# Substitutions in a minibinder against an *Arenimonas maotaiensis* acyltransferase

The target was an acyltransferase from *Arenimonas maotaiensis*.

Target sequence: MGKECSLNPYSIIHGSGGVVIGDYVRIGSHVIFVSANHVFDQVDVPIHFQGIESKGIIVEDDVWIGGGVTVLDGVRIGKGSVIAAGAVVNKDVLPYSIVGGVPAKVIRMRNE

Starting binder sequence: QLIIDLEAVKKDKDSKDLHLSLSSKDSDIKLKATVYDDDGKKVATLKLDDGKTKASKTVKKFKNVDDFSIILEQLN

Predicted starting complex, target first:
Amino acid sequence: MGKECSLNPYSIIHGSGGVVIGDYVRIGSHVIFVSANHVFDQVDVPIHFQGIESKGIIVEDDVWIGGGVTVLDGVRIGKGSVIAAGAVVNKDVLPYSIVGGVPAKVIRMRNE
Amino acid sequence: QLIIDLEAVKKDKDSKDLHLSLSSKDSDIKLKATVYDDDGKKVATLKLDDGKTKASKTVKKFKNVDDFSIILEQLN
């Protein structure tokens, strides 16, 4: 965890892709980082036999992640963004945006 | 600036080692990482405290490195 970060009880990492957390990050309770995905591109092969990809997760500086958020593999959460509680983040989050929902969508920009 | 790295190293067909590392540039960091296996058993604990900015551990004979959980806790 970077400089001046807060991590409420508790966060869980599941998967081998790793997690990078920047400075001034606030993480609410019960946040889950899922840093791996099953491959499922071939419809005629059972998913079990298609393997796992692990890209990792990056949380940039000055991010606030609300409680109960799930962050999926390969996601970059941009600087200064806010993730509303309970969201499922399946795509990169642009800097200074506020996102929420399942799947997470932009609610507004902080500079609006 | 906090990096949490994991690497699964196959030892044989039924066993793997899990290498976990934490690194931070912040000497004031106070963090605990606890690793649980797929049966819910605690198999490793790492701390960054008292000026320590790097820690690593290898958990040997890990049954299934894809079914682990790491719980992160900020220390006071």

All structures and binding effects described here were predicted by computation, not measured.

## Round 1: p.Phe68Pro

Binder Phe68, in a loop, lay against target Gly15 and hydrogen-bonded through its backbone to target His14. When p.Phe68Pro was tried, predicted binding rose, and the variant became the incumbent.

Pro68 contacted target Gly15 and Ser16 and formed a backbone hydrogen bond with Gly15, while binder Asp67 gained a hydrogen bond to target His14. Proline restricts the backbone and may have held the loop in a shape suited to these small target residues.

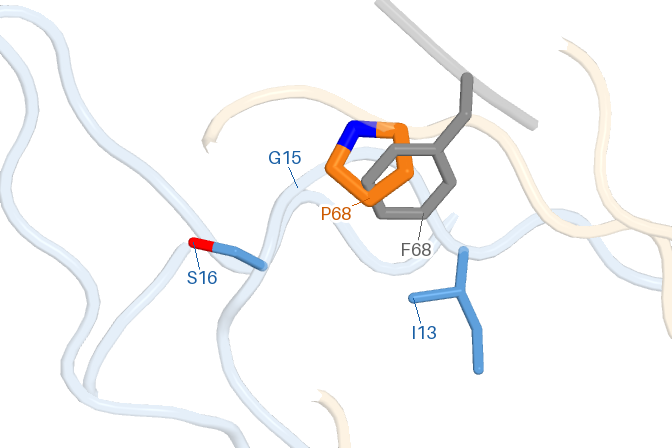
The p.Phe68Pro site, with the old side chain in gray, the new one in orange and target Ile13, Gly15 and Ser16 in blue. Dashes in these pictures mark polar contacts in a single prediction; the text counts only contacts that most of the models share.

## Round 2: p.Leu6Phe, p.Asp26Ile and p.Gln74Arg

Binder Leu6, in strand 1, touched target Ser16, and the binder's loop residue Asp26 touched target Lys3. Binder Gln74, in strand 6, contacted target Met1 and Leu7 and hydrogen-bonded to the latter's backbone. With the three substitutions, predicted affinity fell far below the incumbent's.

The variant could not be placed reliably on the target. Larger side chains on the two strands may have disturbed the fit, but no substitution could be singled out.

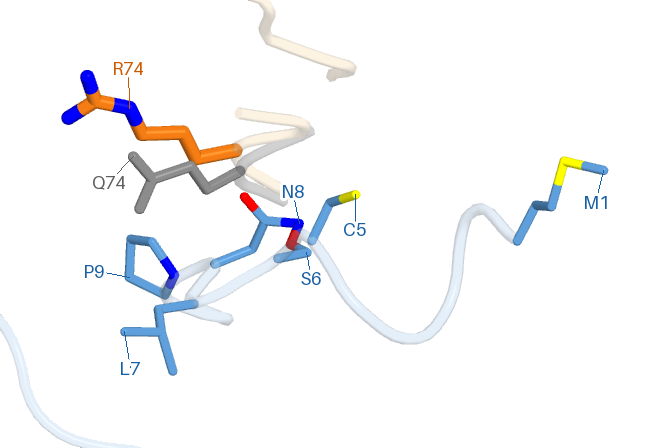
The p.Gln74Arg site with target Met1, Cys5, Leu7 and Pro9.

## Round 3: p.Gln1Val and p.Ile29Met

Binder Gln1 rested against target Val20 and hydrogen-bonded through its backbone to target Asp23. Binder Ile29, in a loop, touched target Met1. For this pair of substitutions, modelled binding was lower, and the incumbent stayed.

Val1 kept the hydrogen bond but lost target Val20, whereas Met29 reached target Gly2 as well as Met1. The shorter reach of valine may have contributed, although its effect was not separated from that of the flexible methionine.

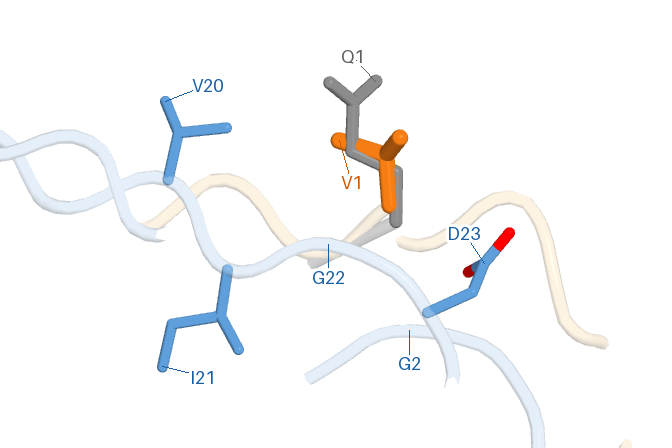
The p.Gln1Val site with target Val20, Ile21, Gly22 and Asp23.

## Round 4: p.Ile3Ala and p.Ile70Phe

Binder Ile3, in strand 1, contacted target Val20. Binder Ile70, in strand 6, lay against target Ile13 and paired with its backbone. When both substitutions were tried, predicted binding dropped sharply, and neither was kept.

No dependable bound arrangement emerged. Both removed a β-branched, strand-favoring residue, and alanine may also have left a gap, or phenylalanine caused crowding.

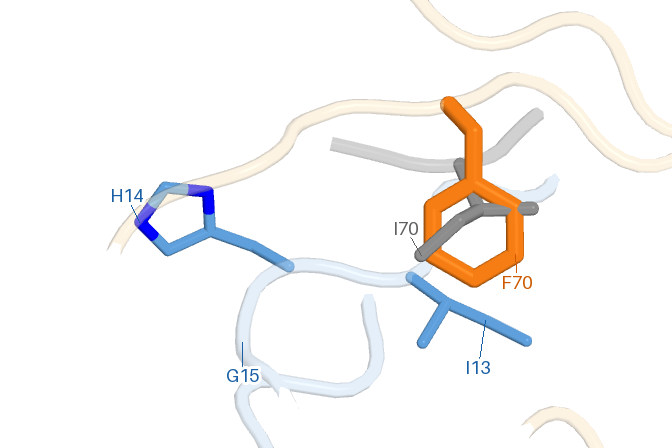
The p.Ile70Phe site with target Ile13, His14 and Gly15.

## Round 5: p.Leu2Phe

Binder Leu2, in strand 1, touched target Met1 and Ile21 and paired with the Ile21 backbone. With p.Leu2Phe, predicted affinity diminished relative to the incumbent, so leucine stayed.

Phe2 retained these contacts and added a backbone hydrogen bond with target Met1. However, binder Leu72 lost contact with target Ile13, and binder Gln74 with target Met1. The larger ring was probably accommodated at the expense of packing along strand 6.

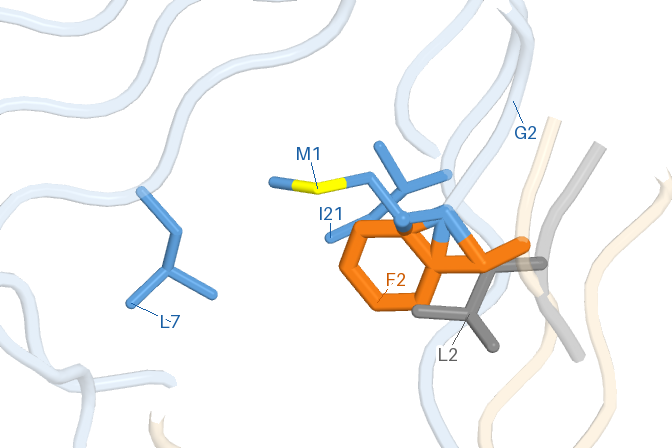
The p.Leu2Phe site with target Met1, Gly2, Leu7 and Ile21.

## Round 6: p.Leu22Asn

Binder Leu22, in strand 2, had no consistent contact with the target. For p.Leu22Asn, modelled binding was higher, and the substitution was carried forward.

Asn22 likewise made no persistent contact. Elsewhere, binder Ser24 gained a hydrogen bond to target Asp23, the backbone of binder Pro68 gained one to target His14, and binder Glu73 met target Tyr10. Binder Asp26, Leu72 and Gln74 lost contact with target Lys3, Ile13 and Met1, respectively. The benefit therefore seemed indirect, perhaps a change in how the binder sat.

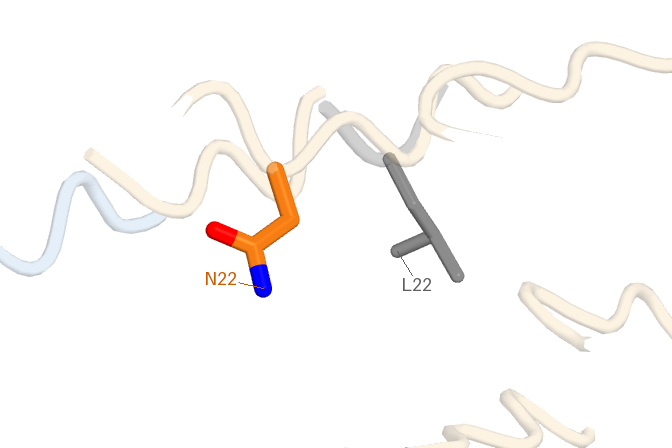
The p.Leu22Asn site, with the old binder superposed on the new pose and no target residue near enough to draw.

## Round 7: p.Ile3Val and p.Asp66Glu

Binder Ile3 touched target Val20, while binder Asp66, in a loop, hydrogen-bonded to target Ser16 and contacted target Ile52. When the pair was tried, predicted binding held about steady, and the incumbent remained.

Val3 and Glu66 preserved these interactions, as might be expected of conservative substitutions. Binder Ile29 gained contact with target Cys5, and binder Gln74 lost a backbone hydrogen bond with target Pro9.

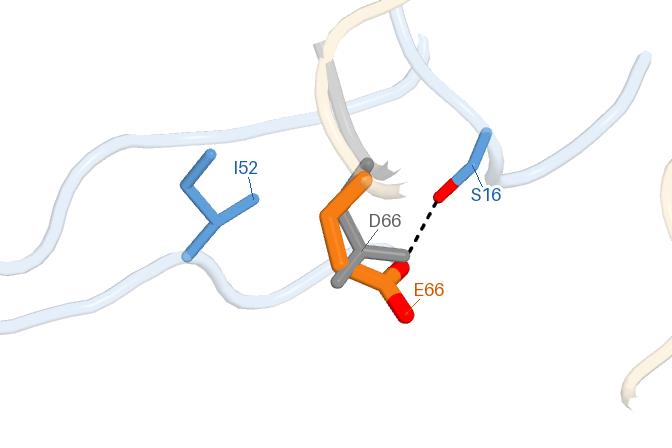
The p.Asp66Glu site with target Ser16 and Ile52.

## Round 8: p.Leu6Pro, p.Asp66Glu and p.Asp67Glu

Binder Leu6 touched target Ser16, binder Asp66 engaged target Ser16 and Ile52, and its loop neighbor Asp67 hydrogen-bonded to target His14. Predicted affinity was greatly diminished, and the variant was dropped.

Pro6 only grazed target Ser16, and Glu66 lost its hydrogen bond there, although Glu67 bonded to target His14 and His38. New contacts formed around the target's N terminus, but binder Gln1 lost its bond to target Asp23, and binder Leu2 and Ile3 lost packing against target Ile21 and Val20. Proline, which lacks an amide hydrogen and suits strands poorly, may have distorted strand 1.

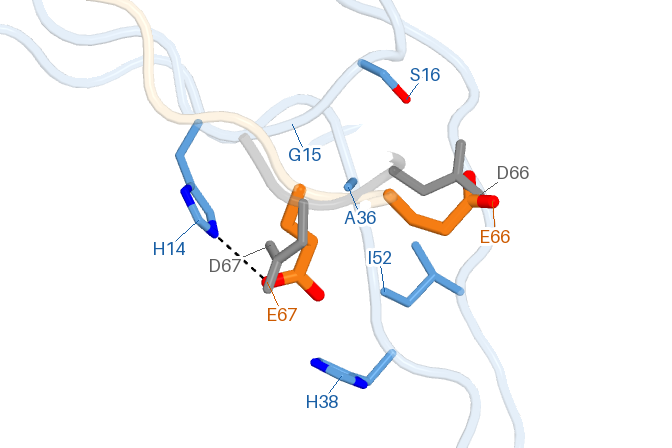
The p.Asp67Glu and p.Asp66Glu sites with target His14, Ser16, His38 and Ile52.

## Round 9: p.Ser24Gly, p.Val65Tyr and p.Ile70His

In the binder's loops, Ser24 hydrogen-bonded to target Asp23 and Val65 brushed target Ser16. Binder Ile70 made packing and backbone contacts with target Ile13. For this combination, modelled binding was far lower, leaving the incumbent in place.

The complex was too uncertain for contacts to be assigned. As in round 4, a ring had replaced Ile70, suggesting a preference for an aliphatic side chain there, although the other substitutions could also have been responsible.

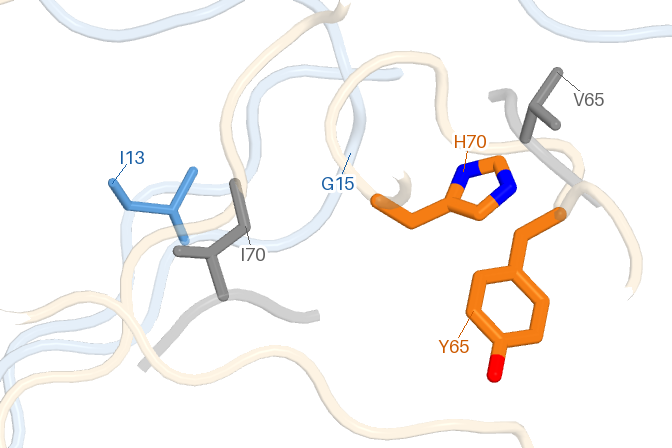
The p.Ile70His and p.Val65Tyr sites with target Ile13 and Gly15, the variant superposed on the earlier design's pose.

## Round 10: p.Asp67Leu and p.Ile71Leu

Binder Asp67 hydrogen-bonded to target His14, and binder Ile71, in strand 6, lay against target Tyr10. When leucine was tried at both positions, predicted binding dropped steeply, and the variant was discarded.

No reliable binding mode was found. A leucine side chain cannot hydrogen-bond to histidine, and it favors strands less than isoleucine does, so either substitution might have mattered.

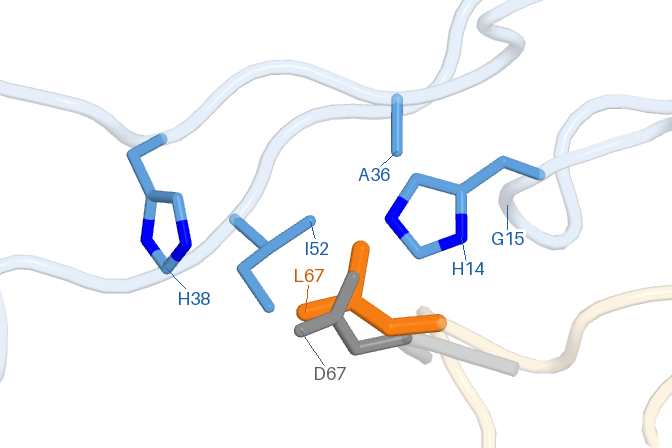
The p.Asp67Leu site with target His14, His38 and Ile52.

## Round 11: p.Leu6Pro and p.Ile29Leu

Binder Leu6 contacted target Ser16, whereas binder Ile29 had no stable target contact in the incumbent. Computed affinity fell far short of the incumbent's, and neither substitution was retained.

Pro6 still touched target Ser16, Leu29 reached target Met1, and binder Ser24 met target Gly2 and Lys3. Binder Ile3 again lost target Val20, consistent with proline disturbing strand 1.

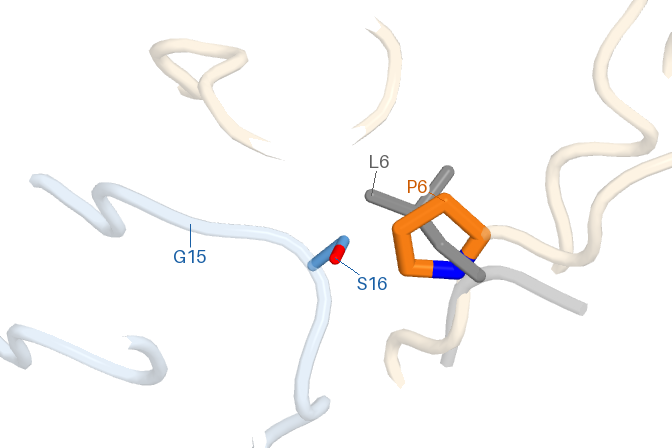
The p.Leu6Pro site with target Gly15 and Ser16.

## Round 12: p.Asp66Glu, p.Asp67Glu and p.Ser69Thr

Binder Asp66 engaged target Ser16 and Ile52, while binder Asp67 and Ser69, the latter in strand 6, hydrogen-bonded to target His14. For these substitutions, modelled binding was higher, and all three entered the incumbent.

Glu66 and Thr69 kept their predecessors' contacts, while Glu67 bonded instead to target His38 and touched target Ile52. Binder Gln1 and Gln74 lost backbone hydrogen bonds to target Asp23 and Pro9, respectively. The reach of Glu67 or the strand preference of threonine may have helped. Both glutamates had appeared in round 8, which further implicated proline in that loss.

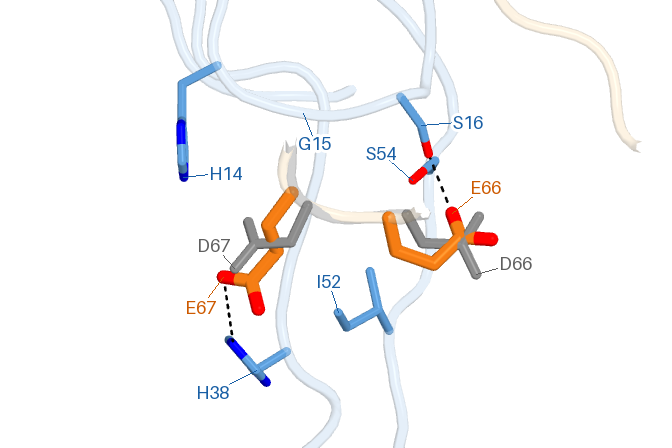
The p.Asp66Glu and p.Asp67Glu sites with target His14, Ser16, His38 and Ile52.

## Round 13: p.Gln1Arg and p.Leu6Pro

Binder Gln1 touched target Val20, and binder Leu6 touched target Ser16. When this pair was tried, predicted binding dropped sharply, and the incumbent stood.

Arg1 lay against target Gly22, and Pro6 stayed against target Ser16. Binder Glu67 and Gln74 gained interactions, but binder Glu66 and Pro68 lost hydrogen bonds to target Ser16 and His14, and binder Ser27 left target Gly2. Pro6, shared with earlier large losses, was the likelier cause.

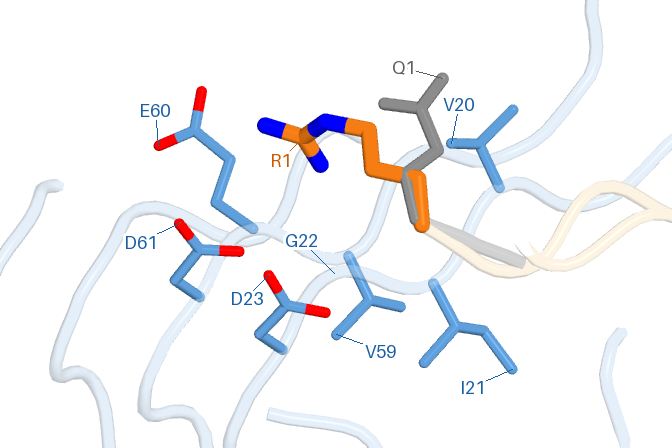
The p.Gln1Arg site with target Val20, Gly22, Asp23 and Glu60.

## Round 14: p.Gln1Arg and p.Val65Pro

Binder Gln1 contacted target Val20, and binder Val65 lightly touched target Ser16. Predicted affinity improved over the incumbent's, and both substitutions were carried forward.

Arg1 kept target Val20 and formed a salt bridge with target Glu60, while Pro65 remained at the margin of the interface. Arginine plausibly suited this site by offering both an aliphatic stem and a positive tip, although loop stiffening by proline could also have contributed.

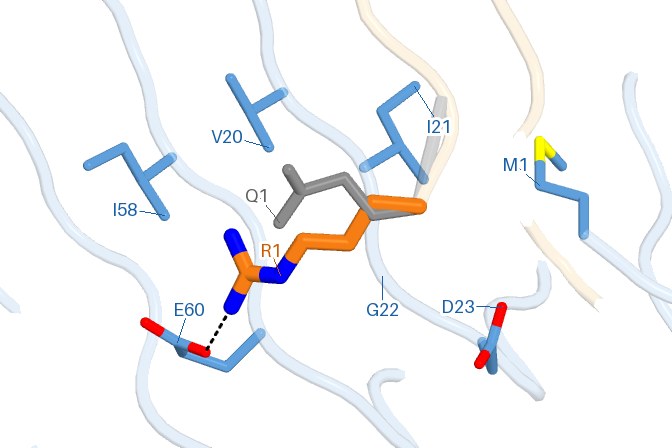
The p.Gln1Arg site with target Val20, Asp23, Ile58 and Glu60.

## Round 15: p.Arg1Gln and p.Glu67Gln

Binder Arg1 touched target Val20 and paired with target Glu60. Binder Glu67 hydrogen-bonded to target His38 and contacted target Ile52. For the two glutamines, modelled binding was lower, and neither was kept.

Both retained the nonpolar contacts, but the salt bridge and the bond to target His38 disappeared. Binder Glu66 gained a backbone hydrogen bond to target Ser16. The result suggested that at least one of the two charged side chains mattered.

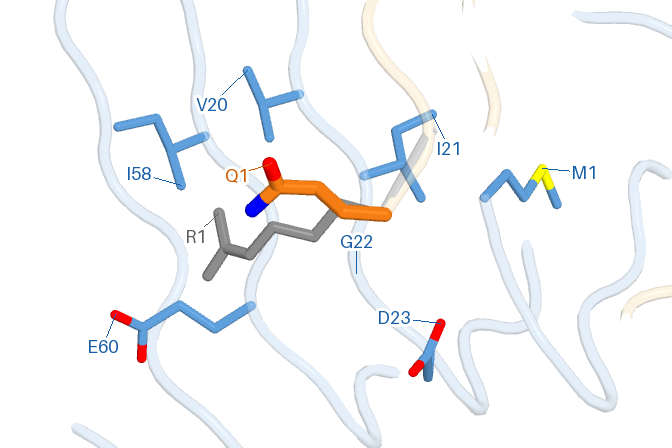
The p.Arg1Gln site with target Val20, Asp23, Ile58 and Glu60.

## Round 16: p.Leu6Pro and p.Ser21Thr

Binder Leu6 lay against target Ser16, and binder Ser21, in strand 2, had no regular target partner. When the pair was tried, predicted binding dropped far below that of the incumbent, which was retained.

Pro6 maintained its contact, and Thr21 skimmed target Met1. Binder Asn22 lost a hydrogen bond it had by then acquired to the target Met1 backbone, while binder Glu66 and Leu72 gained interactions. These contacts did not explain so large a loss, and strain from proline again seemed likely.

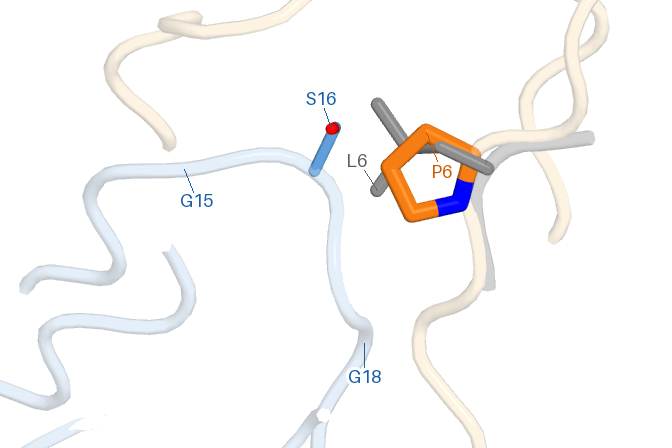
The p.Leu6Pro site with target Gly15, Ser16 and Gly18.

## The final design and what the predictions favored

The best design was the incumbent from round 14, which was predicted to bind far better than the starting design, with a confidently modelled interface. It carried p.Gln1Arg, p.Leu22Asn, p.Val65Pro, p.Asp66Glu, p.Asp67Glu, p.Phe68Pro and p.Ser69Thr.

Final binder sequence: RLIIDLEAVKKDKDSKDLHLSNSSKDSDIKLKATVYDDDGKKVATLKLDDGKTKASKTVKKFKNPEEPTIILEQLN

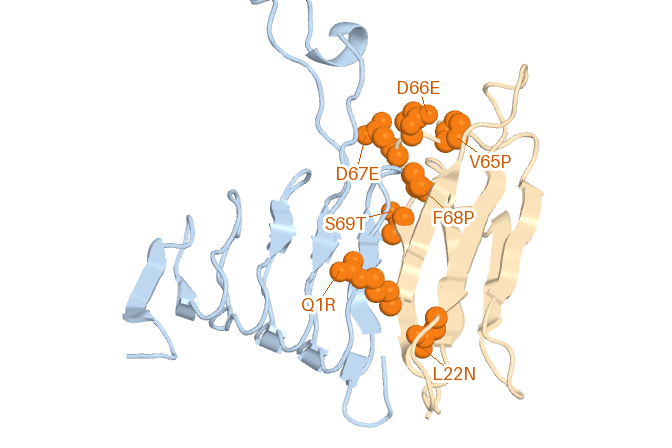
The final complex, with the target in pale blue, the binder in pale orange and side chains that differ from the start as orange spheres.

The predictions favored two binder strands that paired with the target backbone and presented aliphatic side chains. In strand 1, Leu2 and Ile4 paired with target Ile21 and Val19, and binder Ile3 covered target Val20, a role valine also filled. In strand 6, Ile70 and Leu72 paired with target Ile13 and Ser11, and binder Ile71 lay against target Tyr10 and Ile12.

Around this core, the predictions favored binder Pro68 against target Gly15 and Ser16, and asparagine over leucine at binder position 22, each supported by a single substitution. Support came only from combinations for binder Arg1 near target Glu60, binder Glu67 near target His38, binder Thr69 near target His14, and binder Pro65. Either acidic residue appeared to serve at binder position 66.

The predictions most consistently disfavored proline at binder position 6, although it was never tested alone. Phenylalanine at binder position 2 was unfavorable by itself. Rings at binder position 70, alanine at 3 and uncharged residues at 67 occurred only in losing combinations, which argued more tentatively for avoiding them.